# A nanobody against a cupin type-2 domain-containing protein

The site on this cupin type-2 domain-containing protein poses a mixed chemical problem. Its strands offer backbone hydrogen bonds and nonpolar side chains interspersed with charged ones, while neighbouring helices and loops add both oily and polar surface. A binder has to cover the nonpolar parts while compensating any polar group that it takes out of water.

Target sequence: MESKAKETQTRPREIVRVLYDYELKSAPGKSIIALELEYPPNGFTPPHRHGGATVMALVTEGHILSGMNGNPPKVYEVGESFIEQPGCHHTVGETNSQHKRAKAIAVFFVDTEVVRQGYEGLTILDKGW

Starting nanobody: EVQLVESGGGLVQPGGSLRLSCAASGFTFSSYLMGWFRQAPGQEREFVAWITPGGSRTYYSDSAKGRFTISRDNAKNTVYLQMNSLKPEDTGVYFCAKITFTLPPIRWYHSWGQGTQVTVSS

Here is the predicted structure of the unmutated complex.
Amino acid sequence: MESKAKETQTRPREIVRVLYDYELKSAPGKSIIALELEYPPNGFTPPHRHGGATVMALVTEGHILSGMNGNPPKVYEVGESFIEQPGCHHTVGETNSQHKRAKAIAVFFVDTEVVRQGYEGLTILDKGW
Amino acid sequence: EVQLVESGGGLVQPGGSLRLSCAASGFTFSSYLMGWFRQAPGQEREFVAWITPGGSRTYYSDSAKGRFTISRDNAKNTVYLQMNSLKPEDTGVYFCAKITFTLPPIRWYHSWGQGTQVTVSS
């Protein structure tokens, strides 16, 4: 069993690439943004919200510890998914391994105006991060 | 190993045009957001433009909008920057980038080329 590095000082952030960015014709004013998130060993995302977006996350490699809205976090395995409804507070998001990375696809259903000029509006970290 | 090789820079008069190219190898080019950044001496690198993996969306800095066009040819593993109506303020080294980042607030994790010099002077 690998020991974890000290969380606040050495933990790497997730690495994101854009898979898709489409304005929905069937729902004018809405966009789908699909991201691949890679968590390096000991990687994490700080506590955050996604504003008014709905986000579905699907684990594609490894396992991810995820917790929302003050509920106890849960480990998600490959093929498992979770959903963040608008206003959701994603309090825990991390790989649970010092040796192995994890990956997920996160699909955002979001107002097009939020992403018209880029992706800065997709995540709002808690104060102190 | 990721390699990005920029070309097409040069000396041009104000109002002129240049087309930059970036040949990519060592990764699955069609799966990545690609971009152009530039750097004047003594300045930080600044964003110019990026383009999504399939080419469906492009994004431009305020200084580039309306004058520059980013495009890509995934069959040739090449990204381009067409620069029109060039101004002296556009002078700098232009870098091609394979783009990854954190969730916002965005921190960029780019792989860079060596750059190509663009000089706009009367």

All structures and binding effects described here come from computational prediction, and none is measured. Residues are numbered sequentially along each chain, without an antibody numbering scheme. Each mutant carries a substitution in the nanobody and is compared with the parent, the best design up to that point.

## 1. R107→K

R107→K in CDR3 is level with the parent by the score and is not kept. Neither arginine nor lysine makes a lasting contact with the target, which may be why exchanging one positive charge for another matters little. Binder T52 gains contact with target D21, without evident benefit.

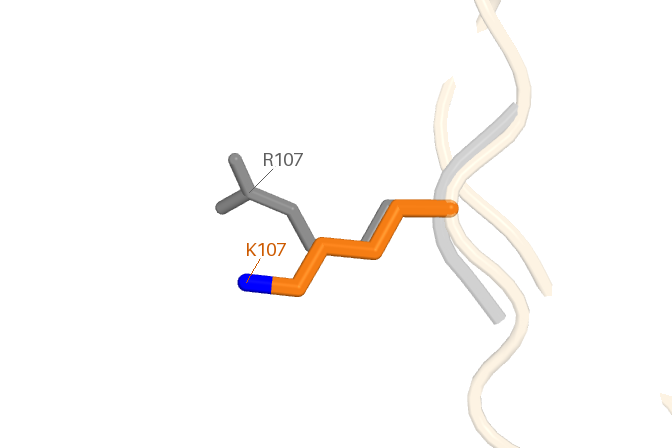
Close-up of R107→K, with the old side chain gray and the new one orange; target residues, blue in other close-ups, are too distant to be drawn. Only one of the repeated predictions is pictured each time, with dashes for its possible hydrogen bonds; the text follows the consensus of the predictions, so the two can differ.

## 2. L103→D

With L103→D in CDR3, the nanobody is predicted to bind far worse, so leucine stays. The leucine lies against target E14, V16 and T123, while its backbone hydrogen-bonds to target R13 and E14. The mutant cannot be placed reliably on the target. A likely reason is that aspartate removes nonpolar surface and brings a negative charge near target E14.

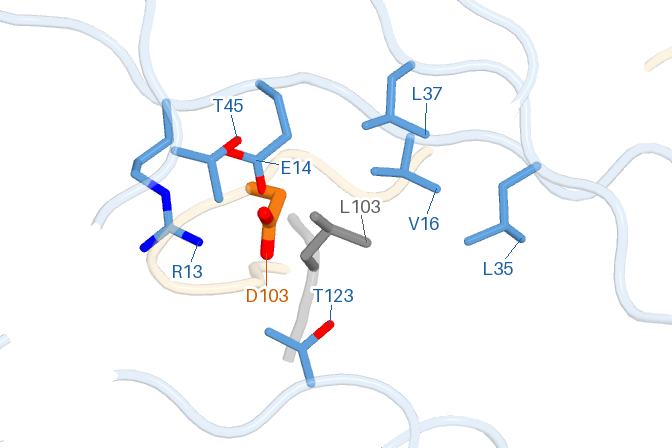
L103→D overlaid on the parent's pose, among target residues including R13, E14, V16 and T123.

## 3. I106→T

The CDR3 mutant I106→T is superior by the score and becomes the parent. Isoleucine touches target Y119 and E120 and hydrogen-bonds to the latter through its backbone, whereas threonine holds no persistent contact.

Elsewhere, binder S56 gains a hydrogen bond to the backbone of target D21. Binder P105 shifts from target L125 to Y119, binder P104 picks up target L125, and binder T100 loses its packing against target I15. The benefit may come from this resettling of the loops around a smaller, more polar residue.

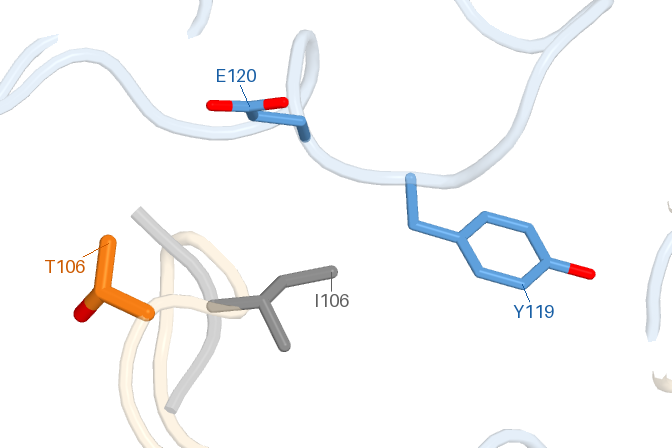
I106→T beside target Y119 and E120.

## 4. F101→Y

F101→Y in CDR3 is predicted to bind worse and is set aside. In the parent, phenylalanine pairs its backbone with that of target V16 and rests against target V16, V18 and Y119. Tyrosine preserves the backbone bond and the valine contacts but loses target Y119. The added hydroxyl may be hard to accommodate in this largely nonpolar patch.

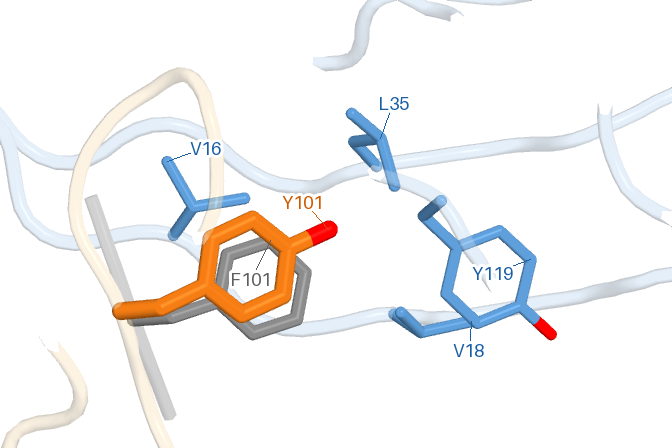
F101→Y with target V16, V18, L35 and Y119.

## 5. F101→V

By the score, F101→V is far inferior, and the parent stands. Where phenylalanine spans target V16, V18 and Y119, the valine mutant yields no trustworthy binding pose. Valine is also hydrophobic but much shorter, which suggests that this position needs reach as well as nonpolar character.

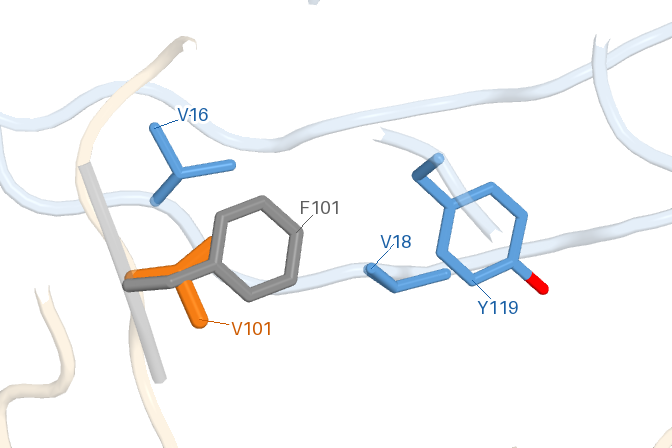
F101→V with target V16, V18 and Y119.

## 6. P53→F

The CDR2 substitution P53→F is predicted to make binding worse and is dropped. Proline touches target V18, and phenylalanine extends that contact to target L19 and Y20. However, binder S56 loses its hydrogen bond to the backbone of target D21. The bulky ring, or the loss of proline's rigidity, may displace the loop at a cost that exceeds the value of the added surface.

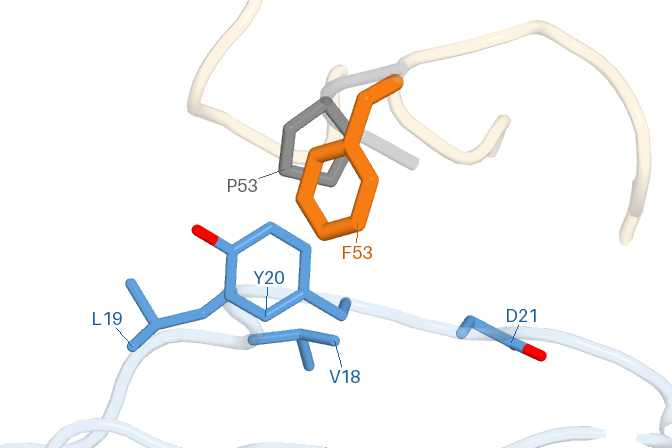
P53→F along target V18, L19, Y20 and D21.

## 7. L103→D

L103→D, now on the parent carrying T106, is again far inferior by the score and is discarded. Here leucine contacts target V16 and T123 and retains its backbone bonds to target R13 and E14. The aspartate mutant again has no dependable pose, consistent with a short, charged side chain being unsuitable in either background.

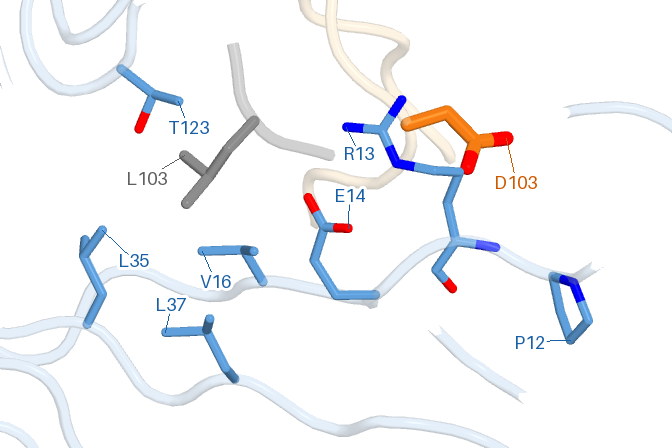
L103→D overlaid on the parent's pose, with target residues including R13, E14, V16, L35 and T123.

## 8. T100→D

The CDR3 mutant T100→D is predicted to bind far worse, so threonine remains. It only grazes target I15, V16 and R17, yet its replacement leaves the complex without a reliable pose. Those light contacts do not explain so large a loss. Although target R17 offers a positive charge, aspartate may be costly to desolvate here, or may disturb the backbone pairing of neighbouring binder F101.

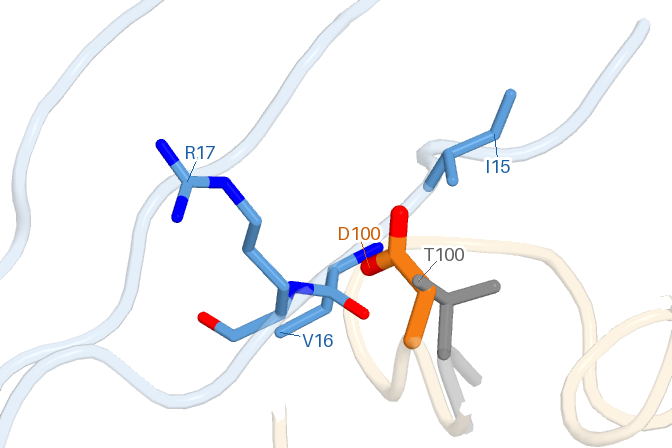
T100→D overlaid on the parent's pose, next to target I15, V16 and R17.

## 9. S31→F

S31→F in CDR1 leaves predicted binding about the same and is not carried forward. The backbone hydrogen bond to target R17 survives, and the new ring also leans against that arginine. Meanwhile, binder P105 loses contact with target Y119, so the gain and loss may offset each other.

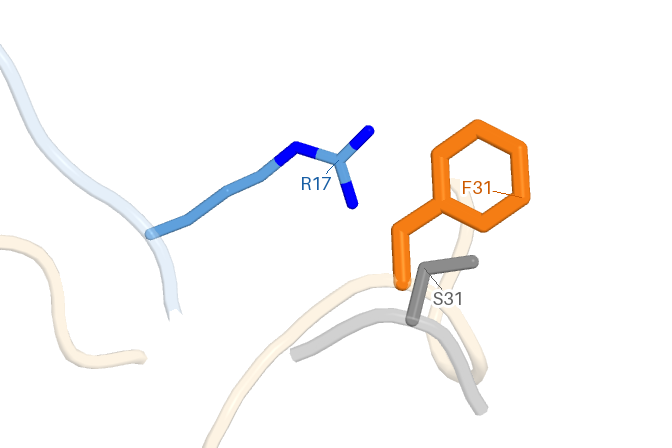
S31→F beside target R17.

## 10. F101→I

F101→I is inferior by the score, and phenylalanine stays. Isoleucine keeps the backbone bond to target V16 and the contacts with target V16 and Y119, but misses target V18. Binder P104 gains a backbone hydrogen bond to target R13 while leaving target L125, and binder P105 separates from target Y119 and E120. A branched side chain apparently seats this stretch of CDR3 less well than a flat ring.

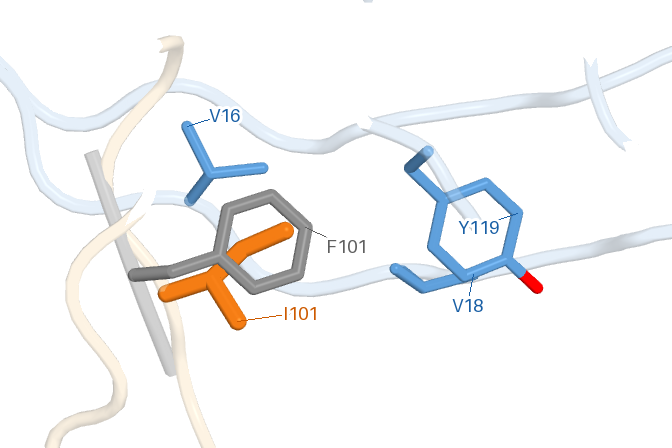
F101→I with target V16, V18 and Y119.

## 11. F101→W

With F101→W, predicted binding is worse, and the parent is unchanged. Tryptophan retains the backbone bond and the contacts with target V16, V18 and Y119, and binder T100 regains contact with target I15. The contacts alone do not account for the decline; the larger ring may fit only with some strain.

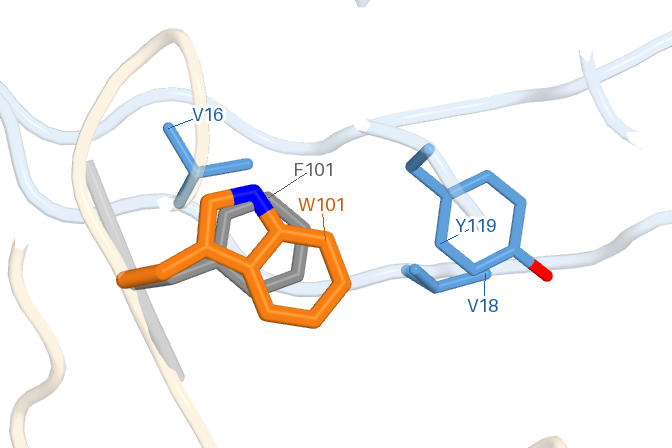
F101→W with target V16, V18 and Y119.

## 12. S56→R

The CDR2 mutant S56→R is comparable to the parent by the score and is not adopted. Serine's hydrogen bond to the backbone of target D21 gives way to contact between arginine and target Y22. Arginine's long side chain can lie favorably against an aromatic residue, and the exchange appears roughly even.

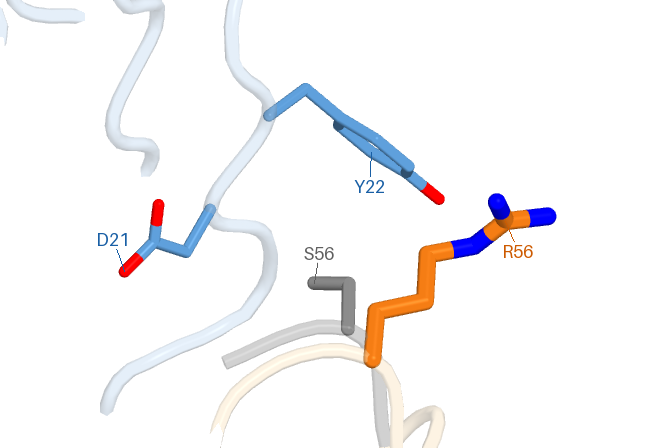
S56→R near target D21 and Y22.

## 13. L103→R

L103→R is predicted to bind worse and is not retained. Arginine keeps the contacts with target V16 and T123, adds target E14 and L37, forms a salt bridge to E14 and hydrogen-bonds to target Y39 and T45. Binder Y109 also meets target I15. The backbone bond to target R13 persists, but that to E14 is lost.

The new polar interactions may not repay the cost of partly burying a charge. Together with the aspartate results, this suggests that the position prefers a nonpolar side chain to a charge of either sign.

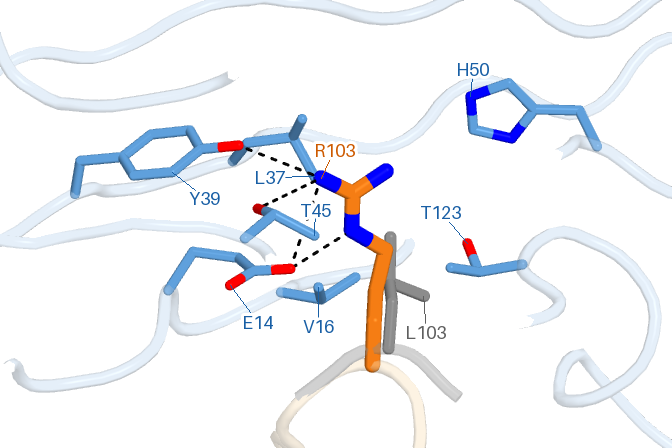
L103→R among target residues including E14, V16, L37, Y39, T45 and T123.

## 14. F101→L

The mutant F101→L is inferior by the score and is set aside. Leucine maintains the backbone bond to target V16 but loses phenylalanine's packing against target V16, V18 and Y119. Across the replacements tried here, the simplest inference is that the patch selects for phenylalanine's particular size, shape and nonpolar ring.

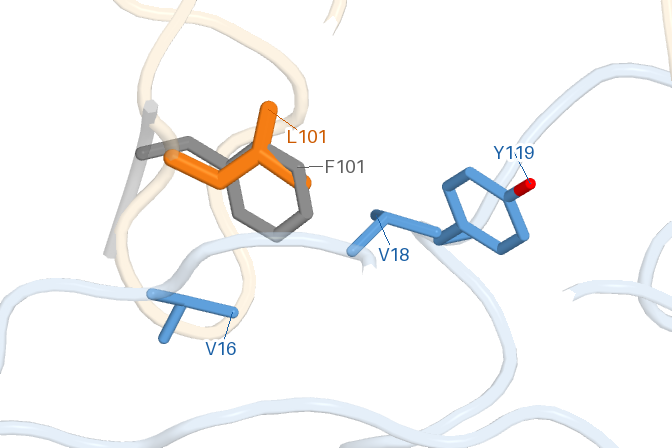
F101→L with target V16, V18 and Y119.

## 15. H110→L

H110→L in CDR3 is predicted to bind better and joins T106 in the new parent. Neither histidine nor leucine engages the target consistently, but adjacent binder Y109 gains contact with target I15. The effect is probably indirect, perhaps through the way the base of the loop positions that tyrosine.

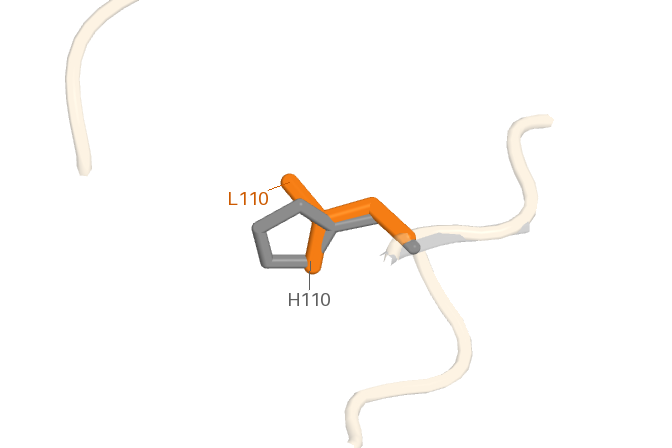
H110→L, with no target residue near enough to be drawn.

## 16. R57→Y

By the score, R57→Y in CDR2 is far inferior, so arginine stays. It lies against target D21, forms a salt bridge with it and hydrogen-bonds to the backbone of target V115. Tyrosine still touches target D21 and adds contact with target E23, including hydrogen bonds to its backbone and side chain.

The salt bridge and the bond to target V115 disappear, however, as does the bond from binder S56 to target D21. Neutral hydrogen bonds seem a poor replacement for a positive charge beside this acidic stretch.

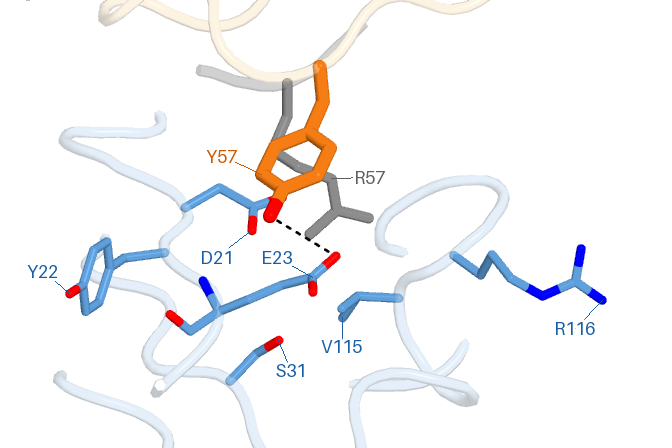
R57→Y with target residues including D21, Y22, E23 and V115.

## 17. G54→Q

The CDR2 mutant G54→Q is superior by the score and becomes the parent. Glycine has no sustained contact with the target, whereas glutamine reaches target Y22. Binder R57 loses its hydrogen bond to the backbone of target V115 but keeps its salt bridge. The gain plausibly comes from covering aromatic surface with a side chain whose polar tip can remain hydrated.

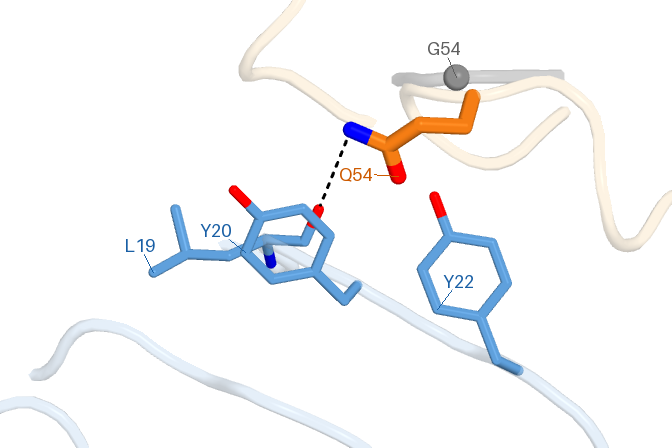
G54→Q near target L19, Y20 and Y22.

## 18. Y59→F

Y59→F in CDR2 is predicted to bind about as well as the parent and is not kept. Both rings rest against target Q117. The tyrosine's hydrogen bonds to target D21 and Y119 in the starting design are already absent in this parent, which may explain why its hydroxyl is dispensable. Binder T52 and Q54 lose contact with target D21 and Y22, respectively, without a clear penalty.

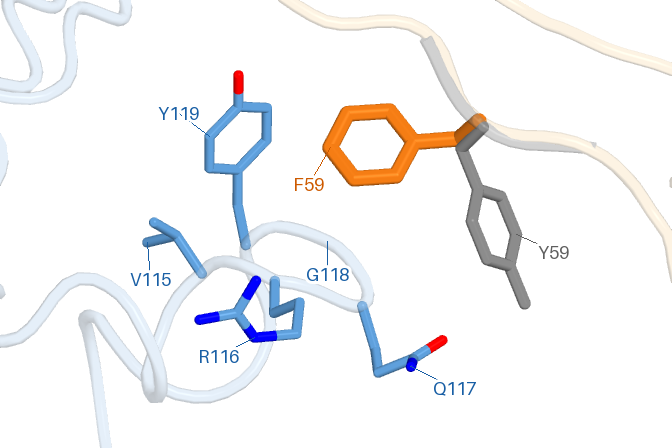
Y59→F beside target V115, R116, Q117, G118 and Y119.

## The final design and what the target favors

The best design is G54→Q/I106→T/H110→L. It is predicted to bind far better than the starting nanobody, and its interface is modelled with confidence.

Final nanobody: EVQLVESGGGLVQPGGSLRLSCAASGFTFSSYLMGWFRQAPGQEREFVAWITPQGSRTYYSDSAKGRFTISRDNAKNTVYLQMNSLKPEDTGVYFCAKITFTLPPTRWYLSWGQGTQVTVSS

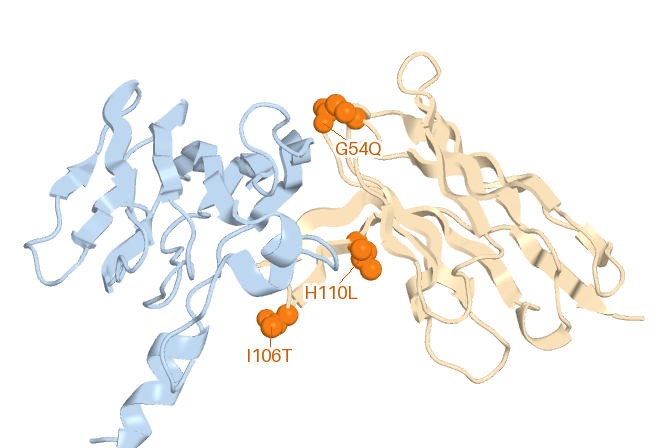
The whole final complex, with the target pale blue, the binder pale orange and the side chains of G54→Q/I106→T/H110→L as orange spheres.

The predictions favor an interface anchored by CDR3. Binder F101 pairs with the backbone of target V16 and covers target V16, V18 and Y119, and phenylalanine is preferred to every aliphatic or aromatic alternative tried. Binder position 103 favors nonpolar leucine, which in the final model meets target V16, L35 and T123. In CDR2, the positive charge of binder R57 is favored opposite target D21, as is proline at binder position 53.

The predicted gains lie around these anchors: glutamine at binder position 54 reaches target Y22, while threonine at 106 and leucine at 110 appear to help indirectly. Binder positions 31, 56, 59 and 107 each tolerate the one substitution tried.

The predictions argue against aspartate at binder position 100, either charge at 103, reshaping F101 and exchanging R57 for tyrosine. They also caution against pursuing extra contacts for their own sake: phenylalanine at binder position 53 and arginine at 103 both touch more of the target, yet each costs a hydrogen bond involving backbone, and both mutants are predicted to bind worse.